A binder to this site on the lichenan-specific phosphotransferase enzyme IIB component from Bacillales faces a mixed chemical problem. Small nonpolar side chains lie among acidic and basic ones, on a surface built from helices, strands and loops. A nanobody must cover the nonpolar parts while compensating the polar groups for the water they lose.

Target sequence: MNILLVCAGGISTSILEKSIRDAFGPERADWKVEAHPVDQLEALIDDFDVVLLGPQIRHKLRAVEKTCAAKGKPCEVIDSRDYALSKGDKVLKRAIELAGA

Starting nanobody: QVQLVESGGALVQPGGSLRLSCAASGFTVSTVYMRWYRQAPGKEREWVAVINGRNGFISYEDSVKGRFTISRDDARNTVYLQMNSLKPEDTAVYYCAKMRIDSNNRVELSWGQGTQVTVSS

Modelled complex:
């Protein structure tokens, strides 16, 4: 599974990105997670399965949902607490639920 | 096990209406993204509509917007596509789909058998 994190930018997303990657485990070694600015969504979306929004860009959810729906991709805003605390295991659990739930 | 069964496809005249059904089993439609796709002869399968069971988000491909309506009946675990003002270019096999993670940890779509819609005078 390939996870796209879209954000306004910043170091805190890089920490969450690593925390999610660390939660993959050996059976998911070929999964990826990448953080990118939200304005690159249309250029990148075909390479990813699930799109997660940083809470700072929650106001862009409707536009992101439209882009994602056109490509058959689920999307969701990351829980603000999980984002702030870099709870990669919880964010990964939501991504799995979006892809399979 | 997951099963999706489409029905309601028919031959109709231009300007006509049809309602497609997708009966689901092995999962709950209200907890997932449910999708309609279509495949015209000689073309790739294309997205038509989506409904997110968790937050109620609905979206349509531009050429069907205002003519097609996706909905669901949670009690029957069924998703619908109401198609109005049908045009010859809507002729296709219509599939419902859900995303899944396979045994190789790959994301793919689970499909029904499809139902044929033909719009012709």
């Amino acid at each position: 599974m390939n996870i796209l994190l879209v954000c306004a930018g910043g170091i805190s997303t890089s920490i969450l990105e690593k925390s999610i990657r660390d939660a993959f485990g050996p059976e998911r070694a070929d999964w990826k997670v990448e953080a990118h600015p939200v304005d690159q969504l249309e250029a990148l979306i075909d390479d990813f399965d699930v799109v997660l929004l940083g809470p700072q860009i929650r106001h862009k959810l409707r536009a992101v949902e439209k882009t994602c729906a056109a490509k058959g991709k689920p999307c969701e805003v990351i829980d603000s607490r999980d984002y702030a605390l870099s709870k990669g295991d919880k964010v990964l659990k939501r991504a799995i639920e979006l892809a399979g739930a | 096990q997951v099963q999706l069964v489409e029905s309601g496809g028919a031959l109709v005249q231009p300007g006509g209406s049809l309602r497609l059904s997708c009966a689901a089993s092995g999962f709950t439609v209200s907890t997932v993204y449910m999708r309609w796709y279509r495949q015209a002869p000689g073309k790739e399968r294309e997205w038509v509509a989506v409904i997110n069971g968790r937050n109620g988000f609905i979206s349509y491909e531009d050429s069907v917007k205002g003519r097609f309506t996706i909905s669901r009946d949670d009690a029957r675990n069924t998703v619908y596509l109401q198609m109005n003002s049908l045009k010859p270019e809507d002729t296709a096999v219509y599939y419902c789909a859900k995303m899944r993670i396979d045994s190789n940890n790959r994301v793919e779509l689970s499909w029904g058998q499809g139902t044929q819609v033909t719009v012709s005078s």

None of these binders has been made or assayed, and all structures and binding effects are computed. Residues are numbered sequentially along each chain, without an antibody numbering scheme. Each variant is built on and compared with the reference, the best design up to that point.

## Variant 1: L109M

What happens when L109M puts a more flexible side chain into the binder's CDR3?

Prediction: Predicted affinity increases, and the variant becomes the reference. Neither Leu109 nor Met109 keeps steady contact with the target, and binder Asn55 loses its hydrogen bond to target Glu65. The contacts do not explain the gain.

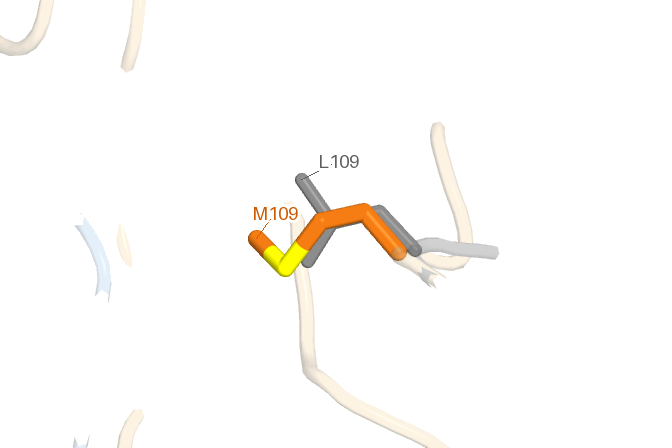
L109M, with the old side chain gray and the new one orange; target residues, blue in other close-ups, are too distant to be drawn. Dashes in these pictures mark polar contacts in a single prediction; some don't hold up in repeat predictions, and the text doesn't count them.

## Variant 2: S59D

How does adding a negative charge to CDR2 through S59D affect binding?

Prediction: The mutation is predicted to stabilize the complex and is kept. Like serine, Asp59 only grazes target Lys66 and Ala69, while binder Asn55 regains its hydrogen bond to target Glu65. Attraction between the new carboxylate and the nearby lysine may account for the benefit.

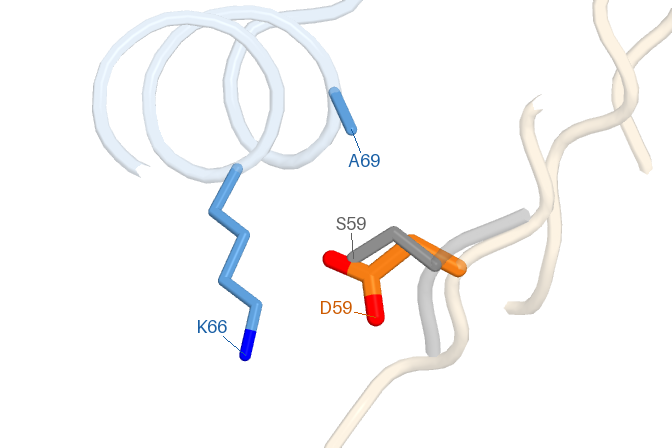
S59D beside target Lys66 and Ala69.

## Variant 3: K98S

What follows when K98S shortens a CDR3 side chain and removes its charge?

Prediction: This variant is predicted to bind far more weakly, so the reference stands. Binder Lys98 donates a hydrogen bond to the backbone of target Gly100, which serine is probably too short to reach. The variant cannot be placed reliably on the target, so its contacts are unknown.

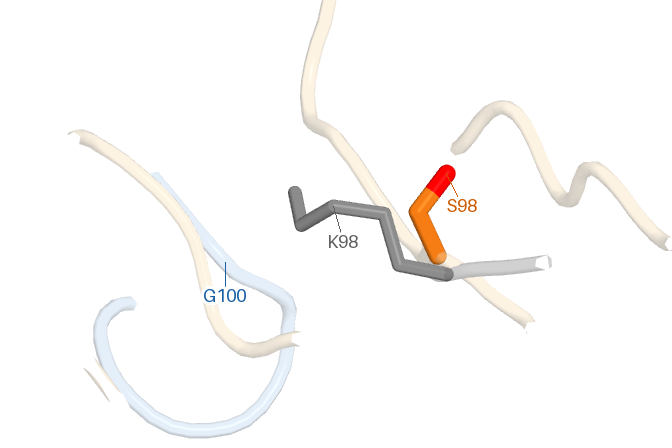
K98S with target Gly100.

## Variant 4: F57Y and N105V

How does the binder fare with F57Y in CDR2 and N105V in CDR3?

Prediction: Predicted affinity decreases sharply, and both are dropped. In the reference, binder Phe57 rests against target Glu65 and Ala69. Binder Asn105 lies against target Arg28 and Trp31, hydrogen-bonds to the Glu27 backbone and uses its own backbone to bond to Trp31. Valine lacks asparagine's polar amide, but with paired mutations and no dependable structure, neither can be singled out.

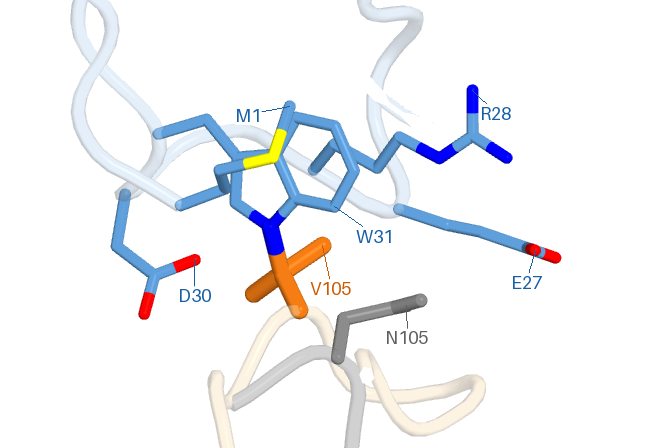
N105V near target Glu27, Arg28 and Trp31.

## Variant 5: N55T

What does N55T, an exchange of amide for hydroxyl in CDR2, do?

Prediction: It is predicted to boost binding and joins the reference. Binder Asn55 hydrogen-bonds to target Glu65, whereas Thr55 hardly reaches it. Binder Arg35 also loses its bond to the backbone of target Gly72. These losses leave the improvement unexplained, and show that a modelled hydrogen bond can be dispensable.

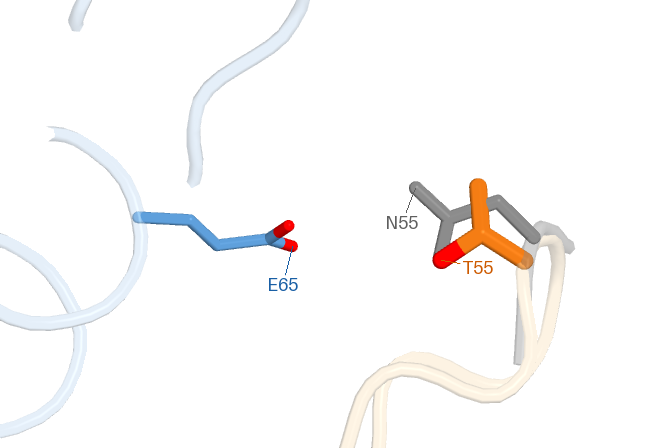
N55T next to target Glu65.

## Variant 6: Y33H and M99L

What comes of combining Y33H in CDR1 with M99L in CDR3?

Prediction: The pair is predicted to destabilize the complex greatly and is set aside. Binder Leu99 preserves methionine's contacts with target Pro74 and Ala99. Binder His33 still meets Pro74 but lacks tyrosine's hydrogen bonds to target Glu65 and the Cys75 backbone, and binder Asn52 also lets go of Glu65. The broken polar network is a plausible cause, although neither mutation is tested alone.

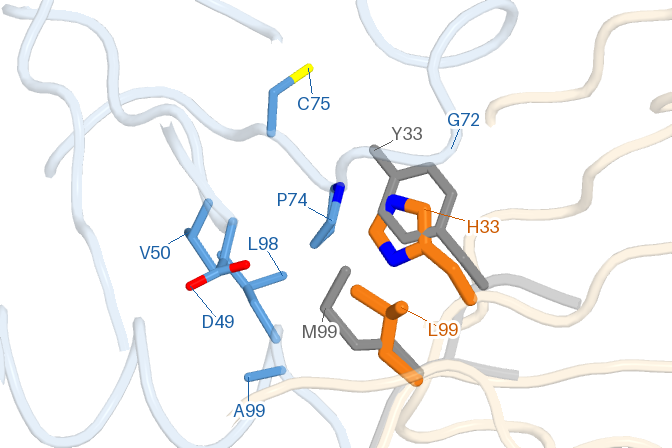
Y33H and M99L near target Pro74, Cys75 and Ala99.

## Variant 7: M99R

How does the complex respond to M99R, a new positive charge in CDR3?

Prediction: Predicted affinity is about unchanged, and the reference keeps methionine. Binder Arg99 still touches target Pro74 and adds hydrogen bonds to the backbones of Asp49, Gly72 and Ala99. However, binder Arg100 and Asn105 lose their bonds to target Ala99 and Glu27, respectively, and binder Ile101 leaves target Trp31. Gains and losses along the loop appear to cancel.

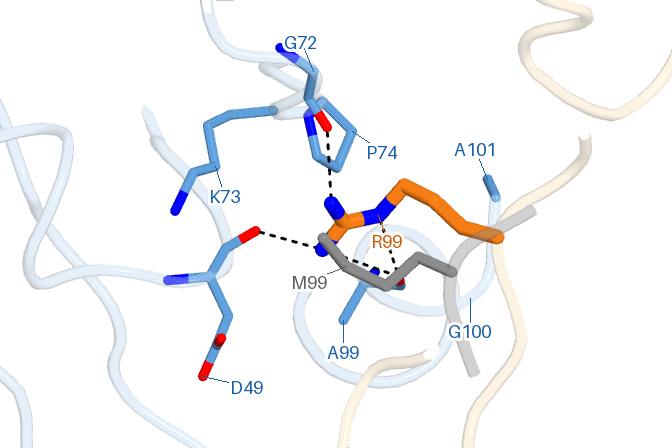
M99R among target Asp49, Gly72, Pro74 and Ala99.

## Variant 8: V107Y

What is the effect of V107Y, which brings an aromatic ring into CDR3?

Prediction: The mutation is predicted to diminish binding severely and is discarded. Binder Val107 sits against target Met1 and Asp49. No trustworthy arrangement emerges for Tyr107, but its ring may be too large for a space that suits compact valine.

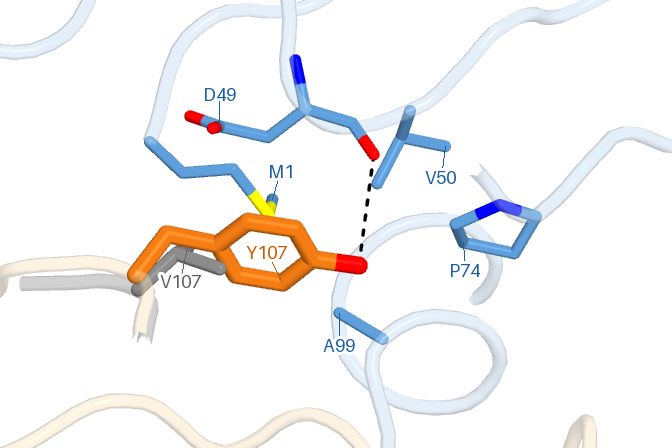
V107Y with target Met1, Asp49 and their neighbours.

## Variant 9: I101F

What if I101F trades one hydrophobic CDR3 side chain for another?

Prediction: The variant is predicted to bind much more weakly, so isoleucine stays. Binder Phe101 retains the contacts with target Trp31, Ile96, Ala99 and Ala101 and adds Met1. Yet the backbone hydrogen bond between binder Arg100 and target Ala99 disappears. The ring may shift the loop, touching more of the target while fitting it less well.

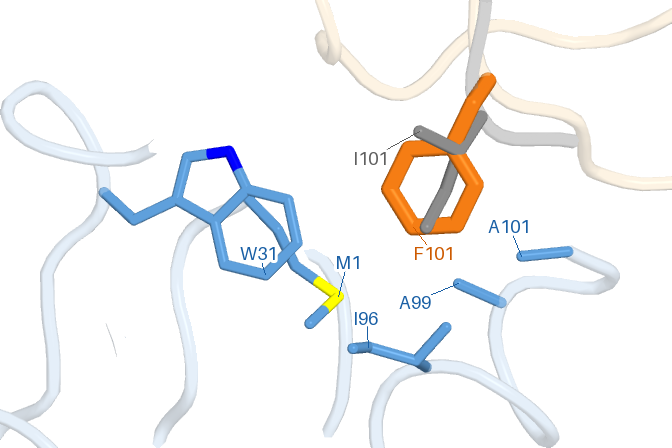
I101F amid target Met1, Trp31, Ile96, Ala99 and Ala101.

## Variant 10: K98L and I101V

How do the CDR3 mutations K98L and I101V behave together?

Prediction: Predicted affinity decreases steeply, and neither is retained. The variant's binding geometry is uncertain. Leucine cannot reproduce lysine's hydrogen bond to target Gly100, and valine offers less surface than isoleucine to the patch around target Trp31 and Ile96. Either change could contribute.

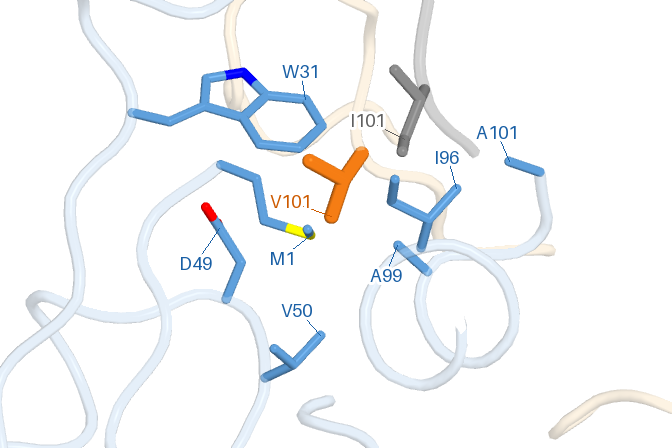
I101V, laid onto the earlier design's pose, near target Trp31, Ile96 and Ala99.

## Variant 11: F57Y and M99F

What results from pairing F57Y in CDR2 with M99F in CDR3?

Prediction: Together they are predicted to destabilize the complex strongly, leaving the reference as it is. There, binder Phe57 lies along target Glu65, Lys66 and Ala69, and binder Met99 meets target Pro74 and Ala99. A rigid ring might fit poorly in place of flexible methionine, but the variant yields no reliable structure to confirm this.

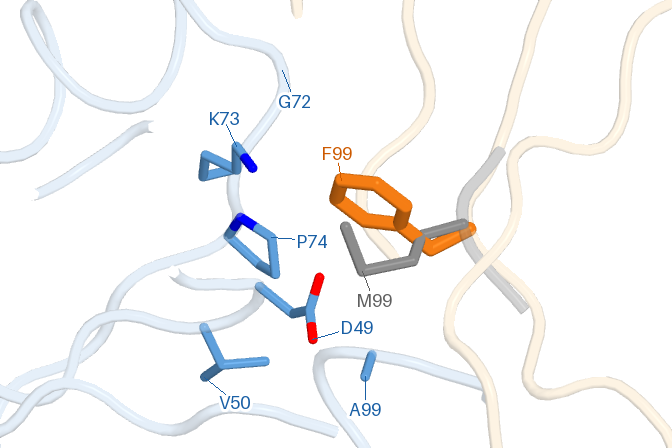
M99F near target Pro74 and Ala99.

## Variant 12: M34V and M99N

Where do M34V in CDR1 and M99N in CDR3 take the design?

Prediction: This variant is predicted to bind more tightly and becomes the reference. Binder position 34 has no persistent target contact before or after. Binder Asn99 exchanges methionine's contacts for a hydrogen bond to the backbone of target Gly72 and contact with Ala101. Binder Ile101 moves from target Trp31 and Ile96 toward Met1, and binder Arg100 loses its backbone bond, evidently not an essential one. A small amide may suit the exposed target backbone, though M34V could also contribute from within the nanobody.

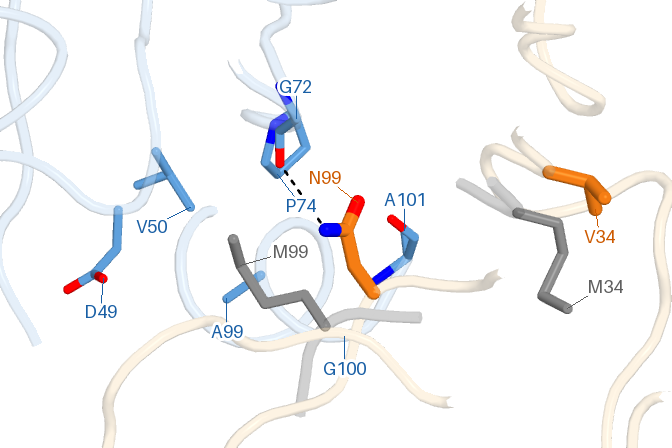
M34V and M99N with target Gly72, Pro74 and Ala101.

## Variant 13: K98S

With asparagine now next door in CDR3, what does K98S do?

Prediction: Again it is predicted to diminish binding greatly, and lysine remains. Binder Ser98 makes no lasting target contact, so the bond to target Gly100 is gone. New contacts elsewhere, including a hydrogen bond from the backbone of binder Thr31 to target Arg94, apparently cannot compensate.

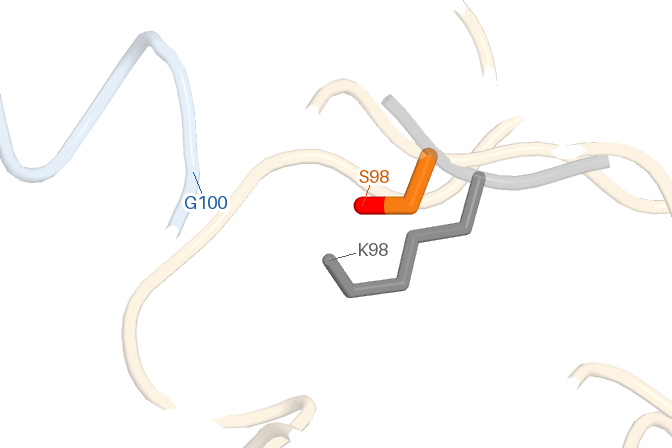
K98S beside target Gly100.

## Variant 14: I101E

How does an acidic side chain, introduced by I101E, fare in CDR3?

Prediction: Predicted affinity decreases, and the mutation is not adopted. Binder Ile101 touches target Met1, Ala99 and Gly100, whereas Glu101 keeps only Met1. Framework Trp47 of the binder also loses contact with target Ala69. A carboxylate probably pays to shed water here without finding a charged partner.

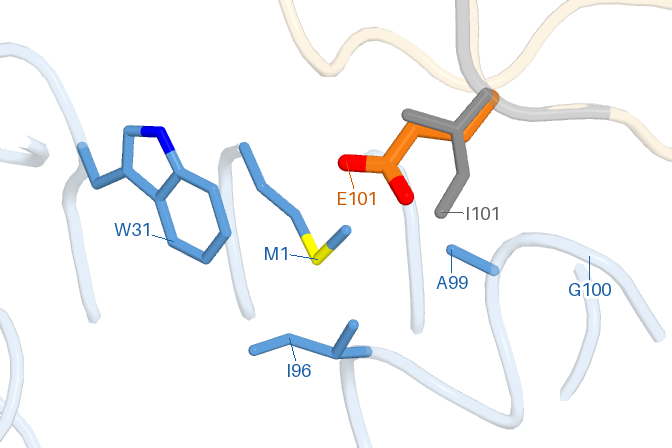
I101E near target Met1, Ala99 and Gly100.

## Variant 15: F57L

What happens when F57L makes an aromatic CDR2 position aliphatic?

Prediction: The variant is predicted to bind far more weakly and is passed over. Binder Phe57 spans target Arg62, Glu65 and Lys66, but Leu57 reaches only Glu65. The reference's salt bridge from binder Asp59 to target Lys66 is also lost, although binder Asp62 forms one instead. A broad ring seems better able to cover these long helical side chains.

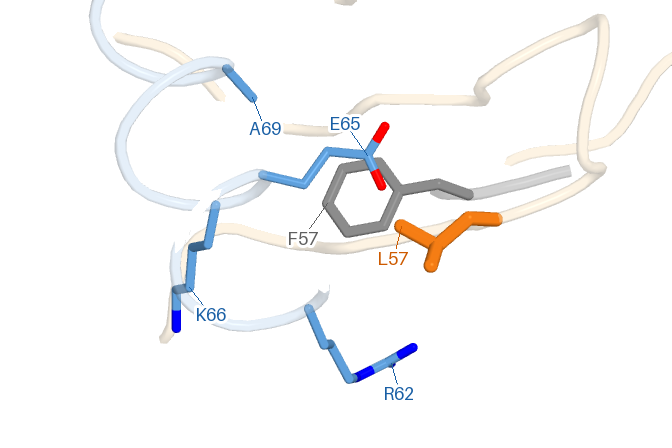
F57L beside target Arg62, Glu65, Lys66 and Ala69.

## Variant 16: F57Y

What does F57Y do on its own?

Prediction: Binding is predicted to stay about the same, and the reference keeps phenylalanine. Binder Tyr57 covers target Arg62 and Glu65 and hydrogen-bonds to the Glu65 backbone, while binder Tyr33 loses its hold on Glu65. This tolerance suggests that N105V and M99F drive the losses in variants 4 and 11, although those are built on different references.

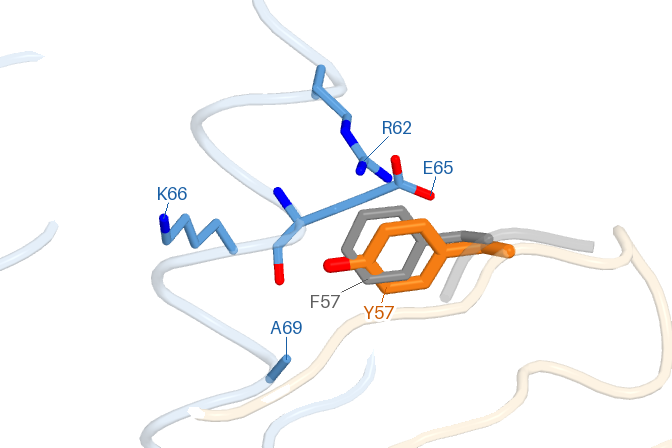
F57Y beside target Arg62, Glu65, Lys66 and Ala69.

## What the predictions favor

The best design is variant 12, which carries M34V, N55T, S59D, M99N and L109M. It is predicted to bind far more tightly than the starting nanobody, and its interface is modelled with confidence.

Final sequence: QVQLVESGGALVQPGGSLRLSCAASGFTVSTVYVRWYRQAPGKEREWVAVINGRTGFIDYEDSVKGRFTISRDDARNTVYLQMNSLKPEDTAVYYCAKNRIDSNNRVEMSWGQGTQVTVSS

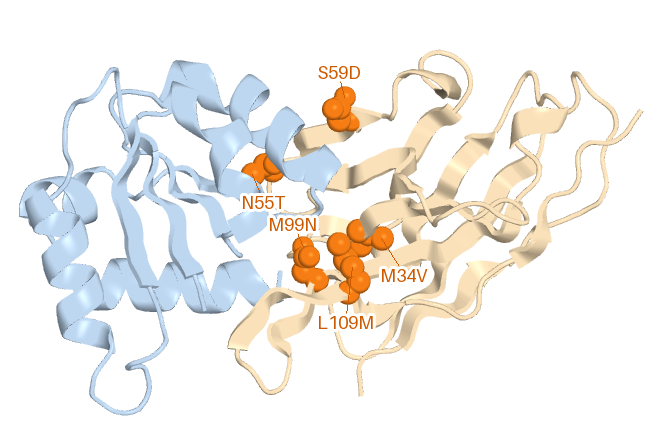
The final complex, with the target pale blue, the binder pale orange and side chains that differ from the start as orange spheres.

Along the target helix bearing Arg62, Glu65 and Lys66, the predictions favor an aromatic ring at binder position 57, aspartate at 59 to pair with the lysine, and threonine over asparagine at 55. Exposed target backbone is served by hydrogen-bond donors of suitable reach: binder Lys98 for target Gly100, binder Tyr33 for target Cys75 and binder Asn99 for target Gly72. The evidence is clearest for Lys98, since support for the other two comes from paired mutations.

Near target Met1 and Ala99, the predictions favor branched aliphatic side chains, binder Ile101 and Val107. Binder Met109 is also preferred, for reasons that remain unclear. The binder changes to avoid are aromatic bulk at 101 or 107, a negative charge at 101, a short side chain at 98 and loss of the ring at 57.